Biochemist: Which surface of this betaproteobacterial sigma-70 family RNA polymerase sigma factor does our 77-residue minibinder cover?
Target: MPSGSEAGAPDKGDAKSPAATTRKPAPADEAALLRHIAAGDRQAFEALYRCYFPRLTRFLERVMRRPHTVEEVLNDTMLVVWRKADTFNAQSKVSTWIFSIAYRKALKAIKRFDDPMEPDEERVESTQPGPEGELMHRQRSALLQQQIARMSAEHRTVIELTYYHGCAYKEIAQIMGCPVDTVKTRMFHARRRLRQFLSDRRQEL
Starting binder: MTEEERELVFLAEAALVLSIIYQILGDEKFAKEAMELRKKLRESDAELINSLSEARDAFQRVEQRLDEYEKEEKEKQ

Folding the sequences together gives this model.
């Protein structure tokens, strides 16, 4: 029996000592992981890495639109986290700090590499009936992602951080290194474009 | 990735897309449909998504780079 699994429901304030798992830690728990990482704790680093891997993968895929470089940029981001963990200040969330590193590296990757886009993978041909609900969800996702992909990296970033990562505008401003008013303006224009596009294609939703 | 992992990722994405469409268009049918999909997702299912085997494989590759970094730091001492 793998005794490394999560223990039962955690007690409030009195967590049992379950074996380490890669669950999503609370923000205060992530700050504790960073303190352990600053002390050279590789198990804490793996825990944070695995927690952020799906979030960073999605973020970088959507912002950069260069799928072959996503893991490289993700790992570059997390190596900065390893090297600079002792510089984190708790006035911001760990997620805000990590995403700010990832964003800057994503922008550099966009400038460094050619700008050919891979064909969108949502172009899956199906000659046989599949579950009707699943096909509809794929079509909705494809429509949304196609319009977002046509936006600038800055507009894609505000959309992704707002809707997919739940960031507040103040956090987005910190991540992107711009004033909050710039975030608001970018969101206004990005939402207006999405509204126009989705309204025109309402019947496909 | 396992088939279970793929299904959970799919449901989470579909629910999120519906929520975005609702917030952009304001049509309540999308919000209601998103809530129905989220009822299929459980807290334990979210934890499974965070433990993807893909992340474990990727970590092995970054760990090699971490070893190189620490080796270089020791040589500077």
């Amino acid at each position: 029996m793998p005794s490394g699994s999560e223990a039962g429901a955690p007690d409030k304030g009195d967590a049992k000592s379950p074996a380490a798992t890669t669950r999503k830690p609370a923000p205060a728990d992530e700050a504790a992981l960073l303190r352990h990482i600053a002390a050279g704790d590789r198990q804490a680093f793996e825990a944070l890495y695995r927690c952020y891997f799906p979030r960073l993968t999605r973020f970088l895929e959507r912002v950069m639109r260069r799928p072959h470089t996503v893991e490289e940029v993700l790992n570059d981001t997390m190596l900065v986290v390893w090297r600079k963990a002792d510089t984190f200040n708790a006035q911001s969330k760990v997620s805000t700090w990590i995403f700010s590193i990832a964003y800057r590296k994503a922008l550099k990757a966009i400038k460094r590499f050619d700008d050919p886009m891979e064909p969108d993978e949502e172009r899956v041909e199906s000659t046989q009936p599949g579950p009707e609900g699943e096909l509809m969800h794929r079509q909705r996702s494809a429509l949304l992602q196609q319009q977002i992909a046509r936006m600038s990296a800055e507009h894609r970033t505000v959309i992704e951080l707002t809707y997919y990562h739940g960031c507040a505008y103040k956090e987005i401003a910190q991540i992107m290194g711009c004033p909050v008013d710039t975030v608001k303006t970018r969101m206004f224009h990005a939402r207006r474009r999405l509204r126009q596009f989705l309204s025109d294609r309402r019947q496909e939703l | 990735m396992t088939e279970e992992e793929r299904e959970l990722v799919f449901l989470a994405e579909a629910a999120l897309v519906l929520s975005i469409i609702y917030q952009i268009l304001g049509d309540e049918k999308f919000a209601k449909e998103a809530m129905e999909l989220r009822k299929k997702l459980r807290e334990s299912d979210a934890e499974l998504i965070n433990s993807l085997s893909e992340a474990r494989d990727a970590f092995q590759r970054v760990e090699q780079r971490l070893d190189e970094y620490e080796k270089e730091e020791k040589e500077k001492q």

Structural biologist: A mostly helical surface, rich in arginine. Binder helix 1 runs from the target's Glu134 and His137 to a hydrophobic patch around Leu144, Tyr163 and Leu198, while helix 4 starts against the target's Phe45 and Tyr49. Every structure and binding effect here is computed, not measured.

Biochemist: The first round is V17A. Binder Val17, in helix 1, touches target Arg140, Ser141 and Leu144.

Structural biologist: Predicted binding is about the same, so the starting design remains the parent, our best so far. Alanine reaches only Ser141, suggesting that valine's extra methyl groups add little.

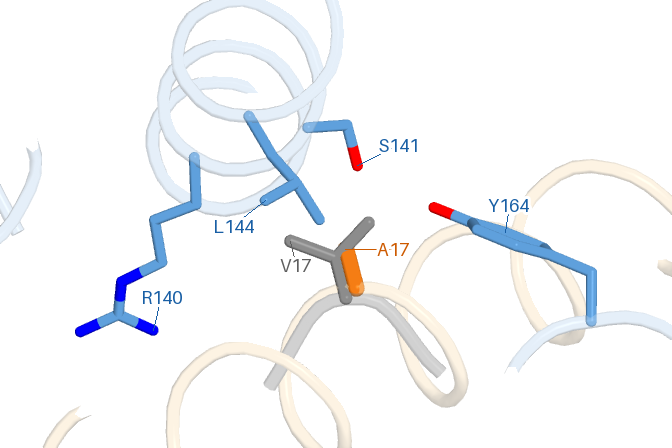
V17A near target Arg140, Ser141 and Leu144, with the old side chain gray, the new one orange and target residues blue. Only one of the repeated predictions is pictured each time, with dashes for its possible hydrogen bonds; some don't hold up in repeat predictions, and the text doesn't count them.

Biochemist: What about L18R/F30K/F59L? Binder Leu18 and Phe30 lie against target Arg140, Phe30 also meets Leu205, and Phe59 contacts the target's Phe45, Glu46 and Tyr49.

Structural biologist: That is predicted to weaken binding, and we keep the parent. The pose shifts: Arg18 sits near the like-charged Arg140, Lys30 has no lasting contact, and Leu59 loses Phe45. Binder Glu33 also loses its salt bridge to Arg140. Repulsion is plausible, though no mutation is isolated.

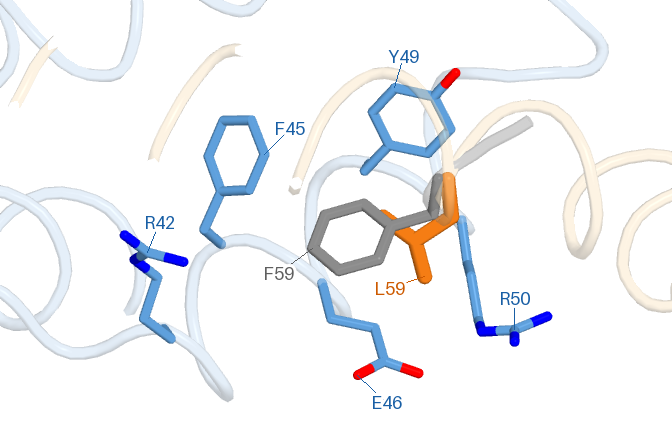
F59L beside target Phe45, Glu46 and Tyr49.

Biochemist: And L18I alone, at that same contact with target Arg140?

Structural biologist: It is predicted to bind far more weakly and is dropped. The binder cannot be placed reliably, so contacts offer no explanation. Isoleucine branches closer to the backbone, which may fit this helical position poorly.

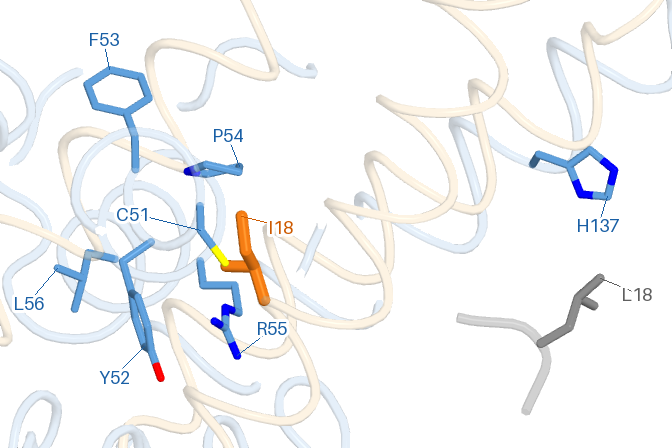
L18I overlaid on the parent's pose, near target Phe53, Arg55 and His137.

Biochemist: Next is F10A/E54D/V62I. Binder Phe10 covers target Glu134, His137 and Arg138. In helix 4, Glu54 touches target Phe53, and Val62 meets Tyr49, Asn75 and Leu79.

Structural biologist: Predicted binding hardly changes, and the parent stays. Ala10 loses the ring's contacts, Asp54 keeps Phe53, and Ile62 additionally reaches target Phe45 and Met78. Either the ring is dispensable or gains and losses cancel.

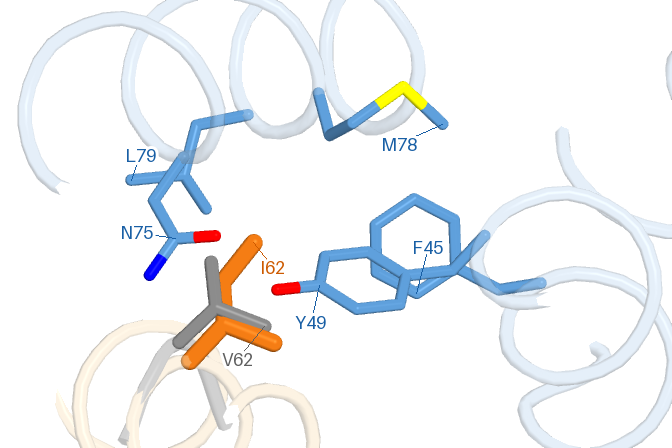
V62I among target Phe45, Tyr49, Asn75, Met78 and Leu79.

Biochemist: What does Q64E do? Binder Gln64, in helix 4, has no persistent partner on the target.

Structural biologist: Predicted binding is essentially unchanged, so it isn't adopted. Glutamate finds no partner either, presumably leaving its charge in solvent.

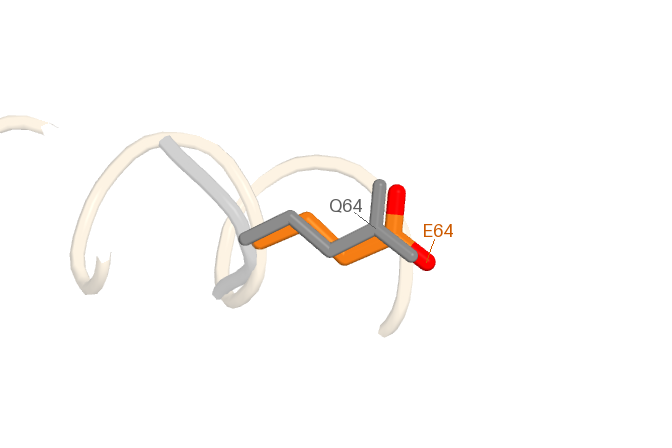
Q64E, with no target residue close enough to draw.

Biochemist: I21V shortens a helix 1 side chain that contacts target Arg140 and Leu205.

Structural biologist: The parent stays, with no appreciable difference in predicted binding. Valine only grazes target Leu198 and Leu205, so a slightly smaller hydrophobic residue seems tolerable.

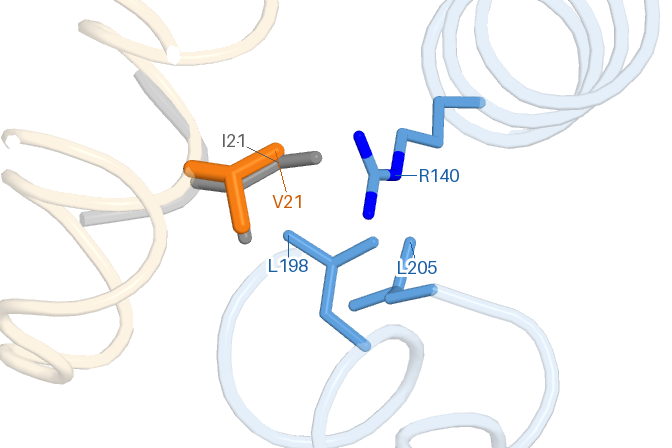
I21V near target Arg140, Leu198 and Leu205.

Biochemist: Now E7R/E13Q/Q23R, all in helix 1. Glu7 has no regular contact, Glu13 forms salt bridges with target Arg58 and Arg62, and Gln23 rests against target Tyr163.

Structural biologist: This set is predicted to weaken binding greatly and is discarded. No dependable pose emerges. Removing acids and adding arginines may be unfavorable against such a basic surface, but we cannot single out a mutation.

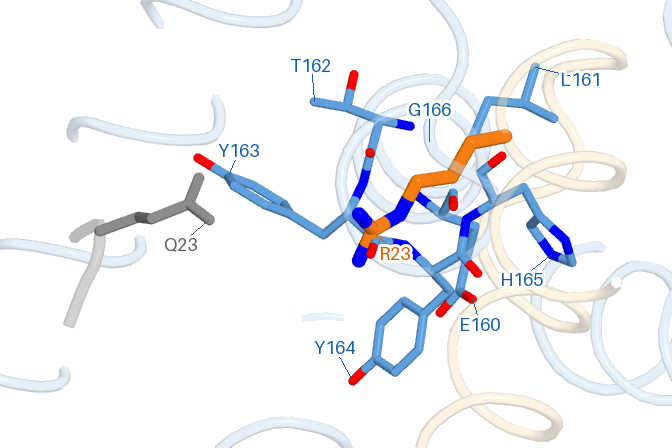
Q23R overlaid on the parent's pose, near target Thr162, Tyr163 and Tyr164.

Biochemist: How about A55V? Binder Ala55, early in helix 4, sits against target Arg50 and Phe53.

Structural biologist: It is predicted to bind more tightly and becomes the parent. Yet Val55 has no stable target contact. The pose shifts: binder Leu18 gains target His137, Leu25 gains Arg202, and Lys29 hydrogen-bonds to the backbone of Leu205, while some other contacts lapse. Perhaps valine is too bulky for alanine's spot and favors another placement.

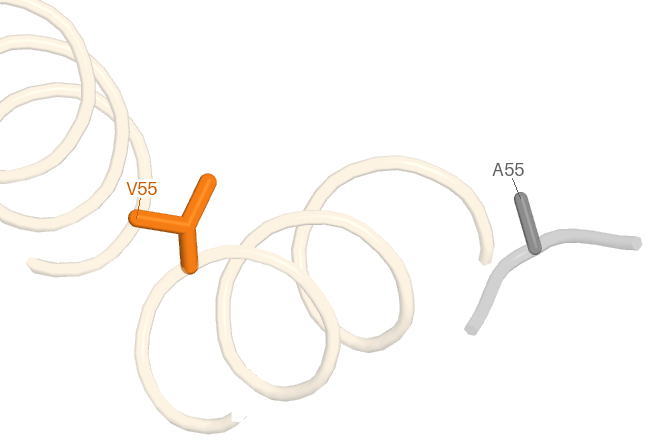
A55V with the old binder overlaid on the new pose and no target residue close enough to draw.

Biochemist: On that parent comes L25T/E33W/N50D. Binder Leu25 contacts target Arg195, Leu198, Ser199 and Arg202. Glu33, in helix 2, pairs with target Arg140, and Asn50, in helix 3, brushes target Arg23.

Structural biologist: Predicted binding is much weaker, so none is kept. Thr25 retains only Leu198, Trp33 lies against Arg140 without a salt bridge, and Asp50 pairs with Arg23. The lost hydrophobic coverage and charge pairing may outweigh that new bridge.

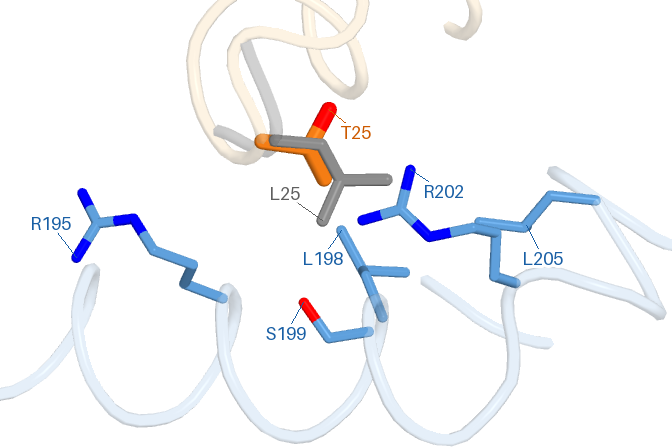
L25T beside target Arg195, Leu198, Ser199 and Arg202.

Biochemist: Then E13K/V17A/Q60E. Binder Glu13 now pairs with target Arg58, Val17 touches target Arg140 and Ser141, and Gln60, in helix 4, has no consistent contact.

Structural biologist: Together they are predicted to strengthen binding, giving a new parent. Lys13 grazes Ser141, Ala17 keeps Ser141, and Glu60 just reaches target Lys24. Binder Ile21 gains target Leu144, and Ile24 gains Tyr163 and Arg191. Helix 1 may seat better, although V17A alone made little difference earlier and the credit is unresolved. Glu13's salt bridge is apparently dispensable here.

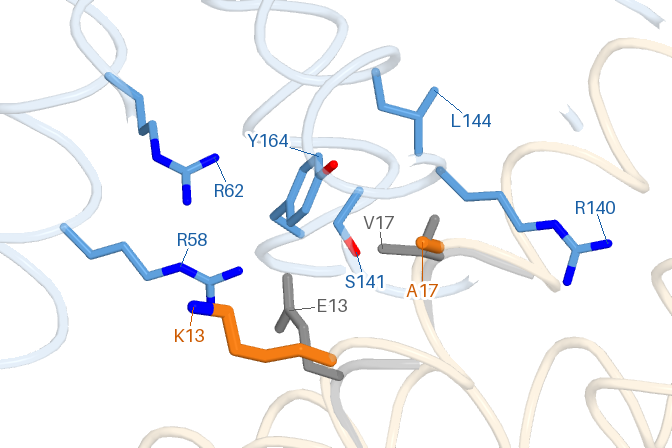
V17A and E13K near target Arg58, Arg62, Arg140, Ser141 and Leu144.

Biochemist: E73K reverses a charge late in helix 4, where the glutamate has no settled target contact.

Structural biologist: It is predicted to bind far more weakly and is rejected. Lysine has no partner either, but the pose shifts. Binder Ile21 loses target Leu144, while Val55 gains target Phe53. Local contacts don't explain this; altered charge balance might.

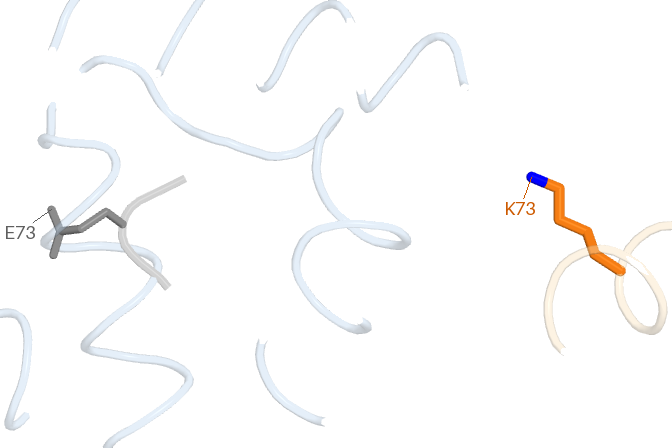
E73K with the old binder overlaid on the new pose and no target residue close enough to draw.

Biochemist: What of F30W/E33F/L52F? Binder Phe30 touches target Leu205, Glu33 pairs with target Arg140, and Leu52, in a loop, makes no sustained contact.

Structural biologist: Predicted binding is about level, and the parent stands. Trp30 spans Arg140 and Leu205, Phe33 meets target His137, and Phe52 finds nothing. Binder Leu18 and Ile21 lose Arg140, so the rings may merely trade contacts. Losing Glu33's bridge is not necessarily costly, then.

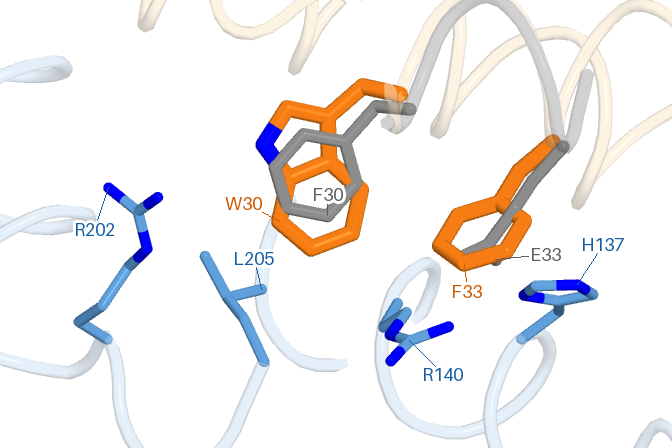
F30W and E33F near target His137, Arg140 and Leu205.

Biochemist: Next, F10Y/F59I/R65W. Binder Phe10 contacts target Glu134, His137 and Arg138. Phe59 now lacks a regular partner, and Arg65 lies against target Tyr163, hydrogen-bonding to its backbone.

Structural biologist: This variant is predicted to bind more tightly and takes over as parent. Tyr10 keeps Glu134 and Arg138, neither Ile59 nor Trp65 holds a steady contact, and binder Arg61 gains target Tyr164. Tyrosine's hydroxyl may suit its charged neighbors, but the contacts don't clearly account for the gain.

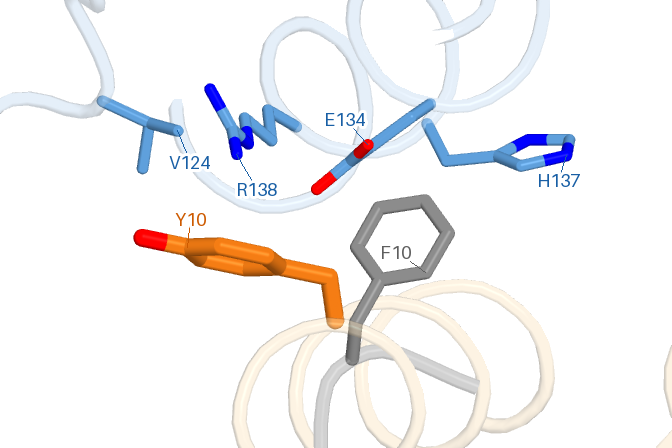
F10Y beside target Glu134, His137 and Arg138.

Biochemist: And Y10I/I24K/D57S? Binder Tyr10 has those contacts, and Asp57 pairs with target Arg58. Ile24 nestles among target Tyr163, Arg191, Leu194, Arg195 and Leu198, with a backbone hydrogen bond to Arg195.

Structural biologist: They are predicted to weaken binding sharply and are left behind. No trustworthy placement remains. Lysine in a hydrophobic pocket flanked by arginines is my main suspect, though losing the ring or the salt bridge could contribute.

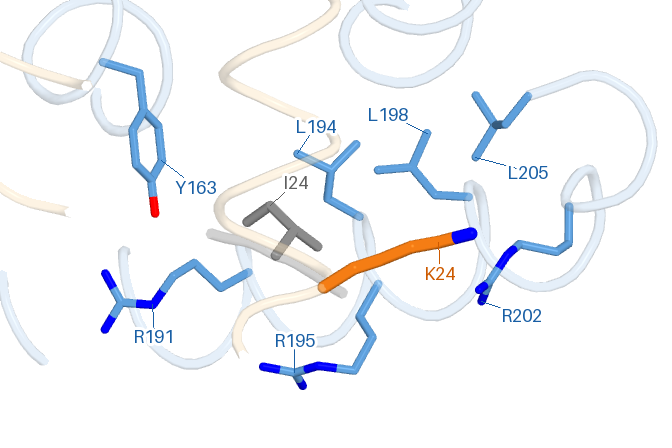
I24K overlaid on the parent's pose, among target Tyr163, Arg191, Leu194, Arg195 and Leu198.

Biochemist: E60Q restores glutamine where binder Glu60 now forms a salt bridge with target Lys24.

Structural biologist: Predicted binding is much the same, so Glu60 stays. Glutamine loses the contact, while binder Ile21 gains target Leu198 and Trp65 gains Thr162. The bridge seems to add little, or those gains offset it.

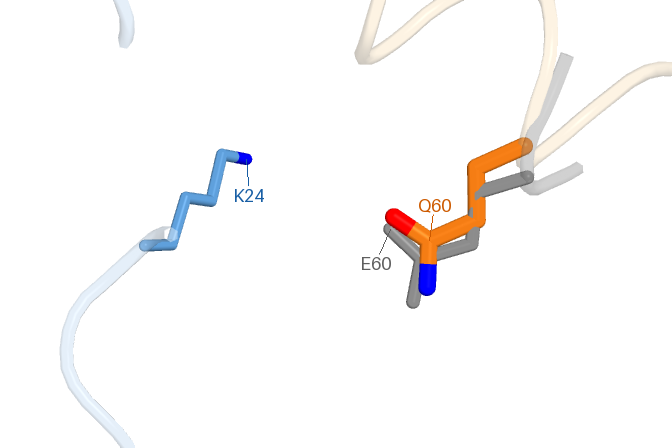
E60Q beside target Lys24.

Biochemist: Which design is best overall?

Structural biologist: The one carrying F10Y/E13K/V17A/A55V/F59I/Q60E/R65W. It is predicted to bind far more tightly than the start, with a confidently modelled interface.
Final binder: MTEEERELVYLAKAALALSIIYQILGDEKFAKEAMELRKKLRESDAELINSLSEVRDAIERVEQWLDEYEKEEKEKQ

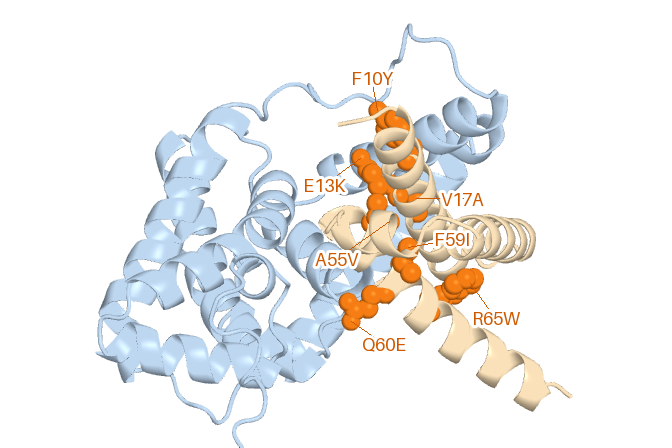
The final complex, with the target pale blue, the binder pale orange and side chains that differ from the start as orange spheres.

Biochemist: So what does this target want from a binder?

Structural biologist: The predictions favor a hydrophobic face on helix 1. Binder Ile20, Ile21, Ile24 and Leu25 cover the patch formed by target Leu144, Tyr163, Leu194 and Leu198, while Leu18 meets Arg140. Position 17 can be small, 21 accepts valine, and the best design has aromatics at 10 and 30. Valine is favored over alanine at 55, apparently through its effect on the pose.

Around that face, binder Asp27, Glu33 and Asp57 pair with target Arg202, Arg140 and Arg58, though none is tested alone. The predictions argue against isoleucine at 18 and lysine at 73. Less certainly, since these mutations come in groups, they discourage polar residues at 24 and 25 and added positive charge beside the target's Arg140.